Editing a minibinder against a bacterial methyltransferase type 11 domain

The starting design is an 89-residue minibinder that lays the face of a β-sheet against a bacterial methyltransferase type 11 domain-containing protein. All structures and binding outcomes here come from a model, and none has been measured.

Target sequence: MDRYYIEKFLSQNRFYIKSEVLEIADSHYSKQFALNNDVNFNVLHFTDNNKQATIVGDLTDITTLPQERIDCFICTQTYNFIYNVQDAIKGSHYLLKKNGTLLATVAGISPISHYDMSRWGDYWRFTSASVKELFGTVFGYDNVQVCVYGNVLAATALLRGLALEDIPDTTLLDDHDNNYQVILGVVALKK

Starting binder: GRKFKVYEFAELNYDDDGSTLMRILVAKDSDGKLYVFVGKVDSSLDPDEEYTKEATYTIDYDNNEVTVTVKRTKKSTGESKTETVTIKV

Here is the predicted structure of the unmutated complex.
Amino acid sequence: MDRYYIEKFLSQNRFYIKSEVLEIADSHYSKQFALNNDVNFNVLHFTDNNKQATIVGDLTDITTLPQERIDCFICTQTYNFIYNVQDAIKGSHYLLKKNGTLLATVAGISPISHYDMSRWGDYWRFTSASVKELFGTVFGYDNVQVCVYGNVLAATALLRGLALEDIPDTTLLDDHDNNYQVILGVVALKK
Amino acid sequence: GRKFKVYEFAELNYDDDGSTLMRILVAKDSDGKLYVFVGKVDSSLDPDEEYTKEATYTIDYDNNEVTVTVKRTKKSTGESKTETVTIKV
């Protein structure tokens, strides 16, 4: 369910995915959604043991990060798992060039991620209000757009372990219902 | 967009160990159209590698009922079990 919404969000925002593009751990979505061939792929990893990494640093600690290097930061399903989430958003802003863009997704309604819980923790579920406040405080409220994805069908299917393949007509996932925020997409502009 | 009411119904268990679970979800839109989803509950303890599963359903709008039939076949033996459930929506 959440993969469908994440990819829809990135597809709708392909205009921003150009020049110096950063992603966490690998460049999977960067390569899939790049606007054109004028793109350089960057990968952030916490430690130097990832051979794909072009930046090694802690998103929550700006002293470990390069300043103003990235045109587009694709940060999907990452902030859920960072206890010091405000510092991570500040780190994300610090990485961006002037006029750079953060394309983020966070979890609204979802089960606990056992993979993440056992490693670094699963701390946060968000609403449209909490993401507007958290990202708006750092980027400026007028520079943050919140995109809400979900409805009661998608939320129920996700919580009960149905896969996307169990819903053959994916247009049923596109009917917006603000009461059931499954994925929140954030477009944040650094001015 | 469409508004949905979701009915969550019966998990189907085929044996005493509960190793194979099927979930039936029914959604009704504001026009009264029914959508039926039959899916396996994801379980790390019982992957689909041992069984094939087939599901069919019928919708009775006159009685607001959905009838779901699930057939599970063991790959190694070809033995199958069929369960049918009727759900009021």
């Amino acid at each position: 369910m959440d993969r469908y919404y994440i990819e829809k969000f990135l597809s709708q925002n392909r205009f921003y995915i150009k020049s110096e593009v950063l992603e966490i751990a690998d460049s999977h979505y960067s390569k899939q959604f790049a606007l054109n061939n004028d793109v350089n792929f960057n990968v952030l990893h916490f430690t130097d043991n990832n051979k794909q990494a072009t930046i090694v640093g802690d998103l929550t600690d700006i002293t470990t990060l390069p300043q103003e290097r990235i045109d587009c930061f694709i940060c999907t399903q990452t902030y859920n798992f960072i206890y010091n989430v405000q510092d991570a958003i500040k780190g994300s802003h610090y990485l961006l060039k002037k006029n750079g863009t953060l394309l983020a997704t966070v979890a609204g309604i979802s089960p606990i991620s056992h993979y993440d819980m056992s490693r670094w923790g699963d701390y946060w579920r968000f609403t449209s209000a909490s993401v507007k406040e958290l990202f708006g405080t750092v980027f400026g409220y007028d520079n943050v757009q919140v995109c809400v994805y979900g409805n009661v069908l998608a939320a129920t299917a996700l919580l009960r372990g149905l896969a996307l393949e169990d819903i053959p007509d994916t247009t049923l996932l596109d009917d917006h219902d603000n009461n059931y925020q499954v994925i929140l997409g954030v477009v944040a502009l650094k001015k | 967009g469409r508004k949905f009411k979701v009915y969550e119904f019966a998990e189907l268990n085929y044996d005493d160990d509960g190793s194979t679970l099927m979930r039936i979800l029914v959604a009704k839109d504001s026009d009264g159209k029914l959508y039926v989803f039959v899916g396996k509950v994801d379980s790390s303890l019982d992957p689909d590698e041992e069984y094939t599963k087939e599901a069919t359903y019928t919708i009775d709008y006159d009685n607001n009922e959905v009838t779901v039939t699930v057939k599970r076949t063991k790959k190694s033996t070809g033995e199958s079990k069929t369960e049918t459930v009727t759900i009021k929506v």

The binder's F4, V6, L25, Y35 and F37, spread over three strands, cover a mostly nonpolar, helical patch of the target that includes V152, L153, T156, A157 and L172. Charged groups line the edges. On one side, binder R2 and K3 pair with target D175 and D177. On the other, binder E8, E11 and R23 gather around target R160.

Each step edits the parent sequence, meaning the best design up to that point, and is compared with it. Edits are always in the binder, and any residue numbered above 89 belongs to the target.

1. F4→I/A27→E/F37→W comes out far behind in the prediction. In the parent, F4 on the first strand and F37 on the third both lie against target L153 and L172, while A27 on the second just grazes L153. The variant has no dependable modelled pose. Placing a carboxylate beside a leucine while resizing two nearby aromatics plausibly spoils the nonpolar fit, though the three effects can't be separated.

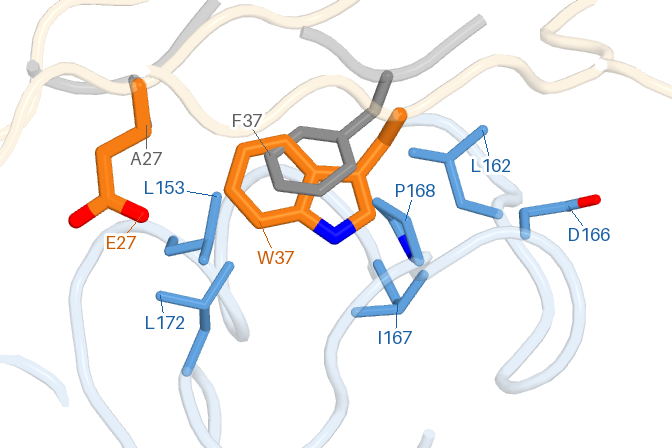
F37→W and A27→E near target L153, I167 and L172, with old side chains in gray, new ones in orange and target residues in blue. Throughout, dashed lines are the polar contacts of just the one model drawn; the discussion ignores those that don't recur across predictions.

2. R2→M/E8→P is a predicted loss. R2, in the N-terminal loop, forms a salt bridge with target D175 and hydrogen-bonds to the backbone of T171. E8 pairs with target R160. Neither replacement carries a charge, and proline also lacks the backbone NH that a strand uses for pairing. The model can't place this variant reliably, so these remain candidate explanations.

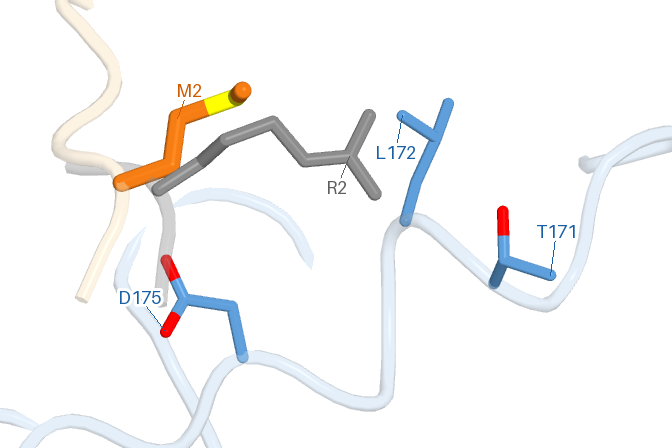
R2→M beside target T171, L172 and D175.

3. E11→Y/R23→A/G39→A is predicted to be severely damaging. The parent's E11 reaches from a loop to form a salt bridge with target R160, and R23 on the second strand hydrogen-bonds to that arginine's backbone and leans on L162. G39 only skims L162 and D166. No convincing complex emerges, perhaps because the grip on R160 is loosened from two directions at once.

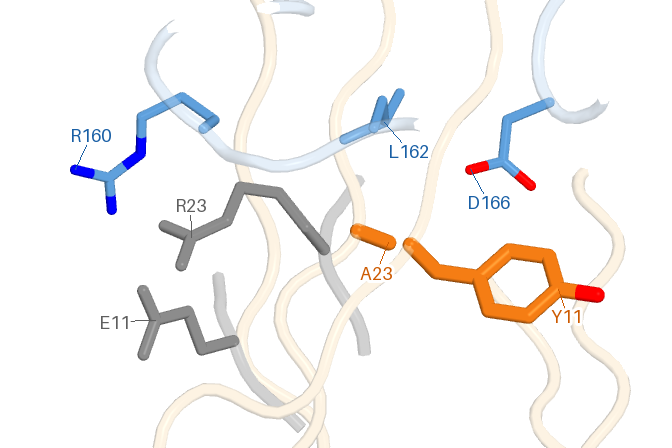
R23→A and E11→Y near target R160, L162 and D166, with the variant laid onto the earlier design's pose.

4. F4→M/A27→L/F37→W is expected to be a weaker binder. These are the positions from step 1, all close to target L153, but now every replacement is hydrophobic. The docking is still uncertain, so nonpolar character alone doesn't seem to be enough. Leucine and tryptophan both add bulk and may crowd the patch.

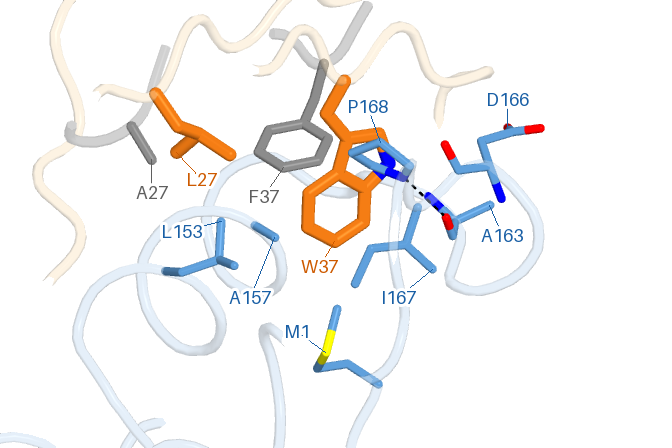
F37→W and A27→L among target L153, A157, D166 and I167.

5. R2→H/Y35→I/K40→N brings a large predicted loss. Histidine is shorter than arginine and mostly uncharged, making it a poor substitute opposite target D175. Y35 on the third strand rests on target L172, which a shorter, branched isoleucine may struggle to reach, and K40 has only a glancing contact with G161. With no reliable pose, it is unclear which edit matters most.

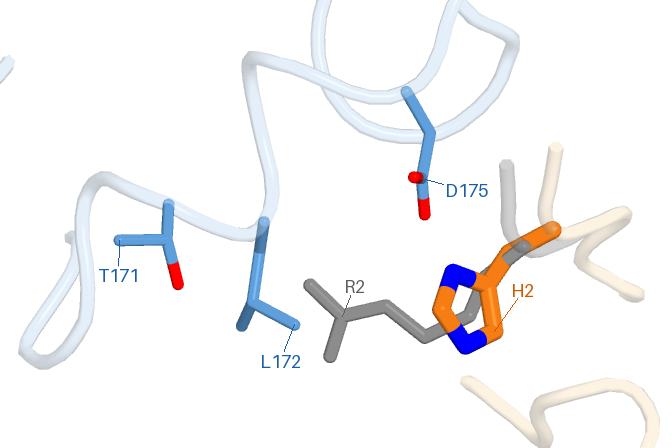
R2→H next to target T171, L172 and D175.

6. K3→E/E8→L/F37→Y comes out behind in the prediction. The first edit puts an acid where the parent has a salt bridge to target D177, and the second removes a partner of R160. The third adds a hydroxyl to a ring that sits among L153, I167 and L172. Any of these could be costly, and the model settles on no clear binding mode.

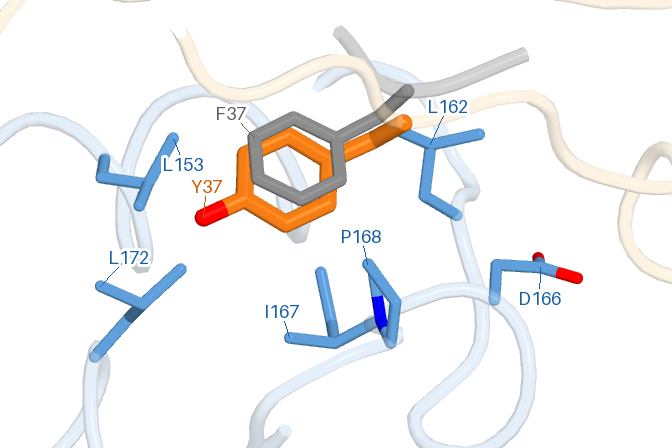
F37→Y with target L153, I167 and L172 around it.

7. F4→L/E11→L/V41→I is predicted to be damaging. F4 spans target N151, L153, L172 and D175, and leucine keeps its hydrophobicity without its broad, flat face. E11→L gives up a charge pair with R160, which the loop residue V41 only brushes. The variant's placement is doubtful, so reduced packing and lost charge are both possible causes.

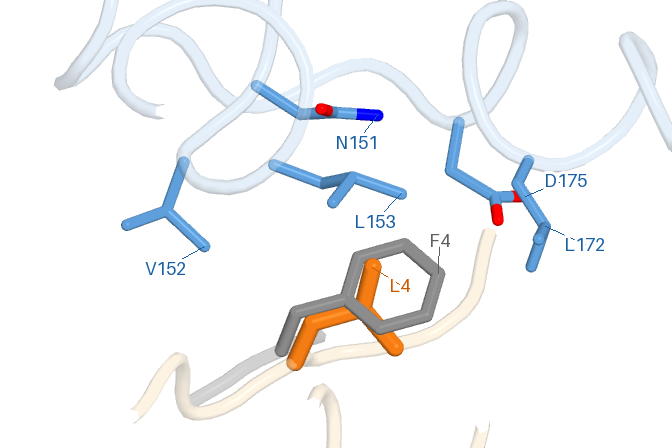
F4→L facing target N151, L153, L172 and D175.

8. With F4→R/E11→Q/V41→A, the model expects a weaker binder and finds no trustworthy pose. An arginine at position 4 might reach target D175, but it would also bring charge up against L153 and L172. Glutamine keeps the shape of E11 without the charge that complements R160. Four different replacements for F4 have now lost, although always alongside other edits.

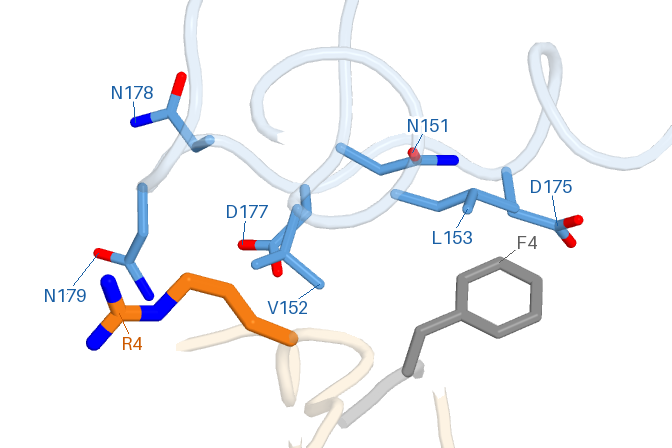
F4→R near target N151, L153 and D175, with the variant laid onto the earlier design's pose.

9. R2→E/R23→Y/Y35→M is predicted to be tolerated, finishing about level with the parent, which stays in place. E2 gives up the bonds to target T171 and D175 and only grazes D177, while Y23 keeps just a faint touch on R160. M35 rests on L172 as the tyrosine did. Elsewhere, binder K3 now lies against D175 as F4 leaves it, and binder K53 gains a salt bridge with D166. These shifts may compensate, but evidently neither arginine is indispensable in this combination.

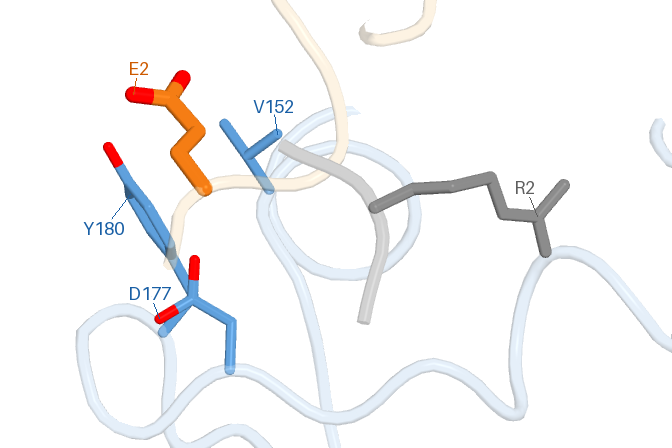
R2→E near target V152, D177 and Y180, with the old binder laid onto the new pose.

10. K3→G/V6→L/R23→K gives a predicted loss. Glycine removes the side chain that pairs with target D177, and lysine keeps the charge of R23 with fewer hydrogen-bonding options. V6 on the first strand nestles against V152, L153 and T156, where leucine may be too long. The pose is unresolved, but since step 9 got by without R23, the other two edits deserve suspicion.

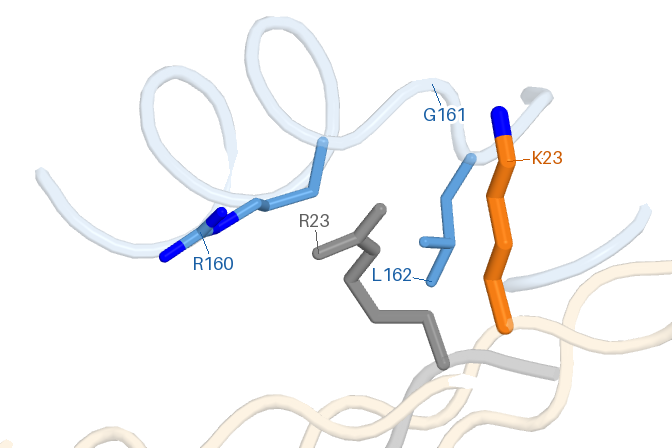
R23→K beside target R160, G161 and L162.

11. The prediction puts V6→I/L25→K/A27→V far behind. L25, on the second strand, sits against target T156, A157 and L162, none of which can offset a lysine's charge. The other two edits add branched bulk next to L153. Burying a charge is a likely reason that the model finds no secure fit, though that edit isn't tested alone.

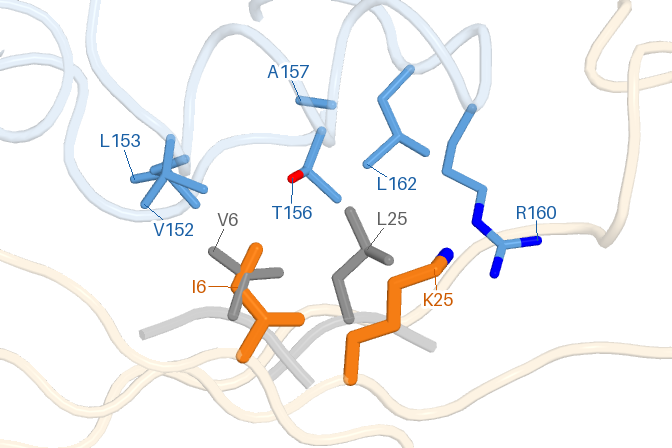
L25→K and V6→I against target V152, L153, T156, A157 and L162.

12. V6→I/L25→A is also predicted to be damaging, though less so, and its pose is likewise uncertain. Alanine adds no charge, but it would leave a gap over target T156, A157 and L162. Both results fit a need for a sizeable nonpolar side chain at position 25. Both variants also carry V6→I, however, which could account for part of each loss.

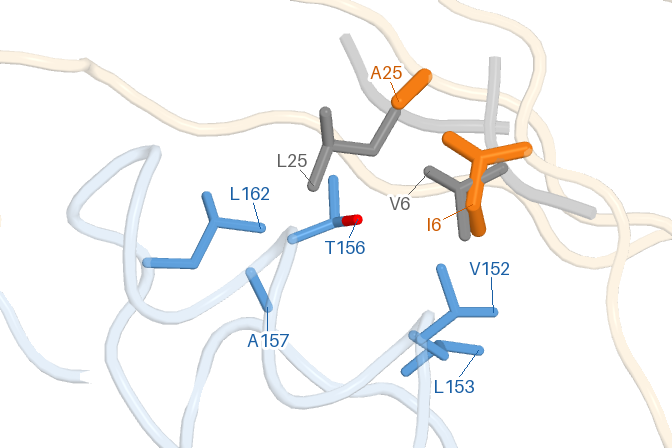
V6→I and L25→A opposite target V152, L153, T156, A157 and L162.

13. R2→L/Y35→R is expected to bind more weakly. Leucine can't reproduce the polar contacts that R2 makes with target T171 and D175, and arginine brings a charged tip to the site over L172. No firm pose is available to check. Since step 9 absorbed the loss of R2 while keeping position 35 nonpolar, Y35→R is a reasonable suspect.

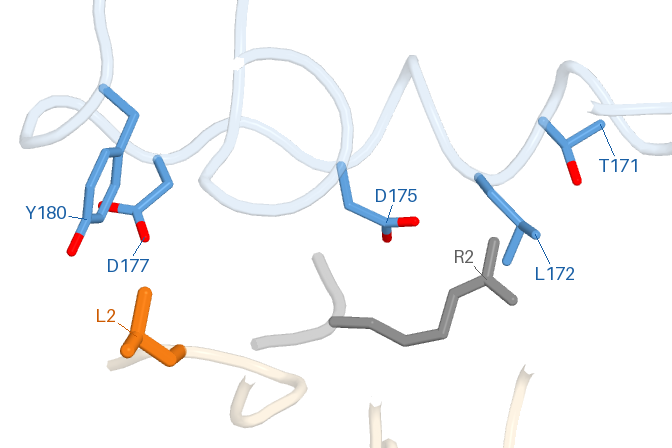
R2→L near target T171, L172 and D175, with the variant laid onto the earlier design's pose.

14. F9→A/L34→I comes out ahead in the prediction and becomes the parent sequence. Position 9 is in a loop and position 34 is on the third strand, and neither holds a lasting contact with the target before or after. The contacts therefore don't explain the gain. An effect on the binder's own fold is possible, as isoleucine suits β-strands well.

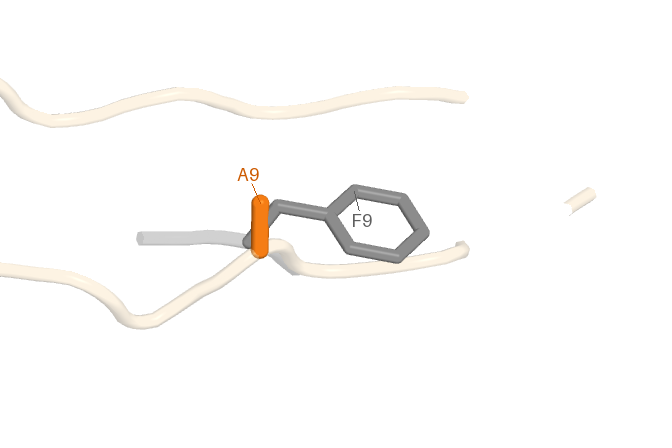
F9→A, with no target residue close enough to be drawn.

15. Y35→S/D48→E produces a large predicted loss against the new parent. Serine is small and polar, so it can hardly cover target L172 as Y35 does, and the model no longer docks the binder convincingly. D48 lies in a loop with no regular target contact, and its edit preserves the charge. That points toward position 35 as the likelier cause.

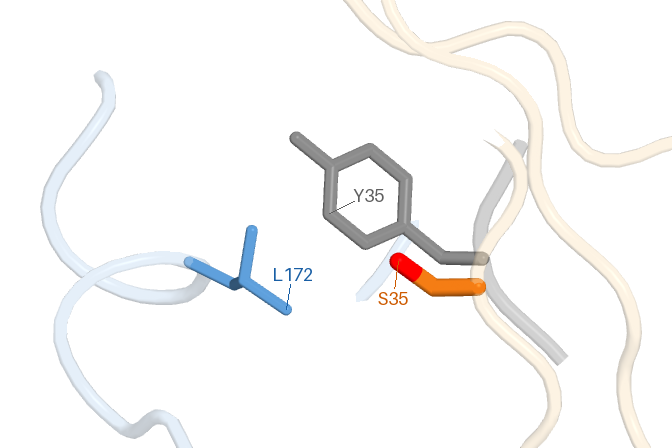
Y35→S across from target L172.

16. I24→V/F37→V/S43→G is a predicted gain, and all three edits are carried forward. F37 lay against target L153, I167 and L172, whereas the smaller V37 keeps I167 and picks up D166. Binder R23 slips off L162, and K3 pairs with D177 as it did in the starting design. Positions 24 and 43 make no persistent target contact. Since tryptophan and tyrosine at 37 appeared only in losing variants, a compact residue may let the sheet seat better, but the other two edits could contribute.

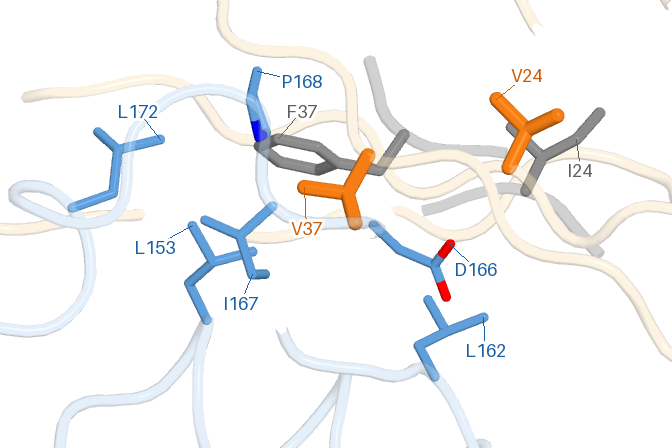
F37→V and I24→V, shown with target L153, D166, I167 and L172.

17. K5→E/S30→N/D48→E is predicted to be advantageous and becomes the parent sequence. Position 5 on the first strand and the two loop positions stay out of steady contact with the target, and binder K3 loses its salt bridge to D177, so the contacts offer no explanation. D48→E was also part of step 15, which strengthens the case that Y35→S drove that loss.

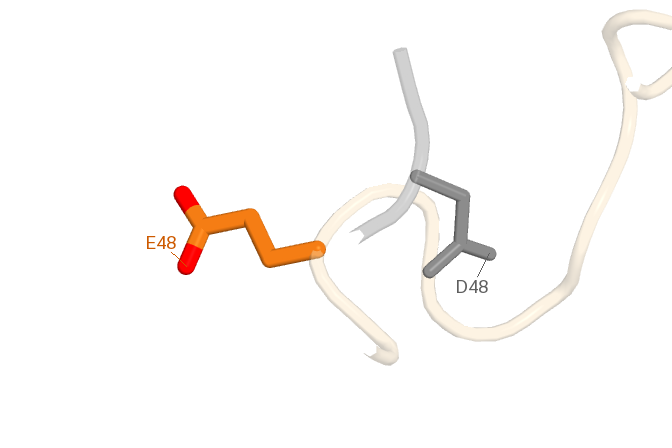
D48→E with the old binder laid onto the new pose and no target residue near enough to be drawn.

The best design overall is the product of step 17. It carries K5→E/F9→A/I24→V/S30→N/L34→I/F37→V/S43→G/D48→E, has a confidently modelled interface, and is expected to be a much stronger binder than the starting design.

Final binder: GRKFEVYEAAELNYDDDGSTLMRVLVAKDNDGKIYVVVGKVDGSLDPEEEYTKEATYTIDYDNNEVTVTVKRTKKSTGESKTETVTIKV

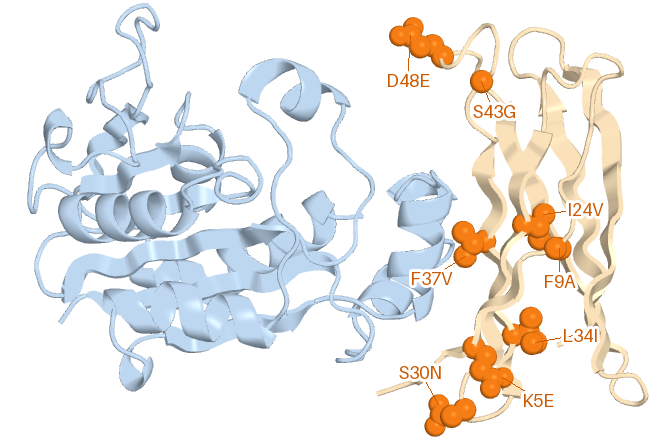
The whole final complex, with the target in pale blue, the binder in pale orange and the side chains that differ from the start as orange spheres.

Of the retained edits, only F37→V is at a position that contacts the target, so some of the predicted improvement may arise within the binder itself. Because edits always came in groups, the preferences at single positions are inferences.

Against this target, the predictions favor a closely fitted nonpolar sheet face. That means an aromatic F4 against target N151, L172 and D175, a compact V6 against V152, L153 and T156, and L25 covering T156, A157 and L162. A small A27 fits over L153, and V37 sits against D166 and I167. Position 35 appears to need a long, largely nonpolar side chain that reaches L172, such as tyrosine or methionine.

Around that face, the favored design pairs binder E8 with target R160, R2 with D175 and K53 with D166, while R23 hydrogen-bonds to the backbone of R160. This rim looks more adaptable than the center: R2 and R23 were replaced together in a tolerated variant, and the final design does without the salt bridges from K3 and E11.

The predictions argue against charges at binder positions 4, 25, 27 and 35, extra bulk at 6, 27 and 37, and very small side chains at 25 and 35. They also favor keeping the acid at position 8, opposite the target's R160.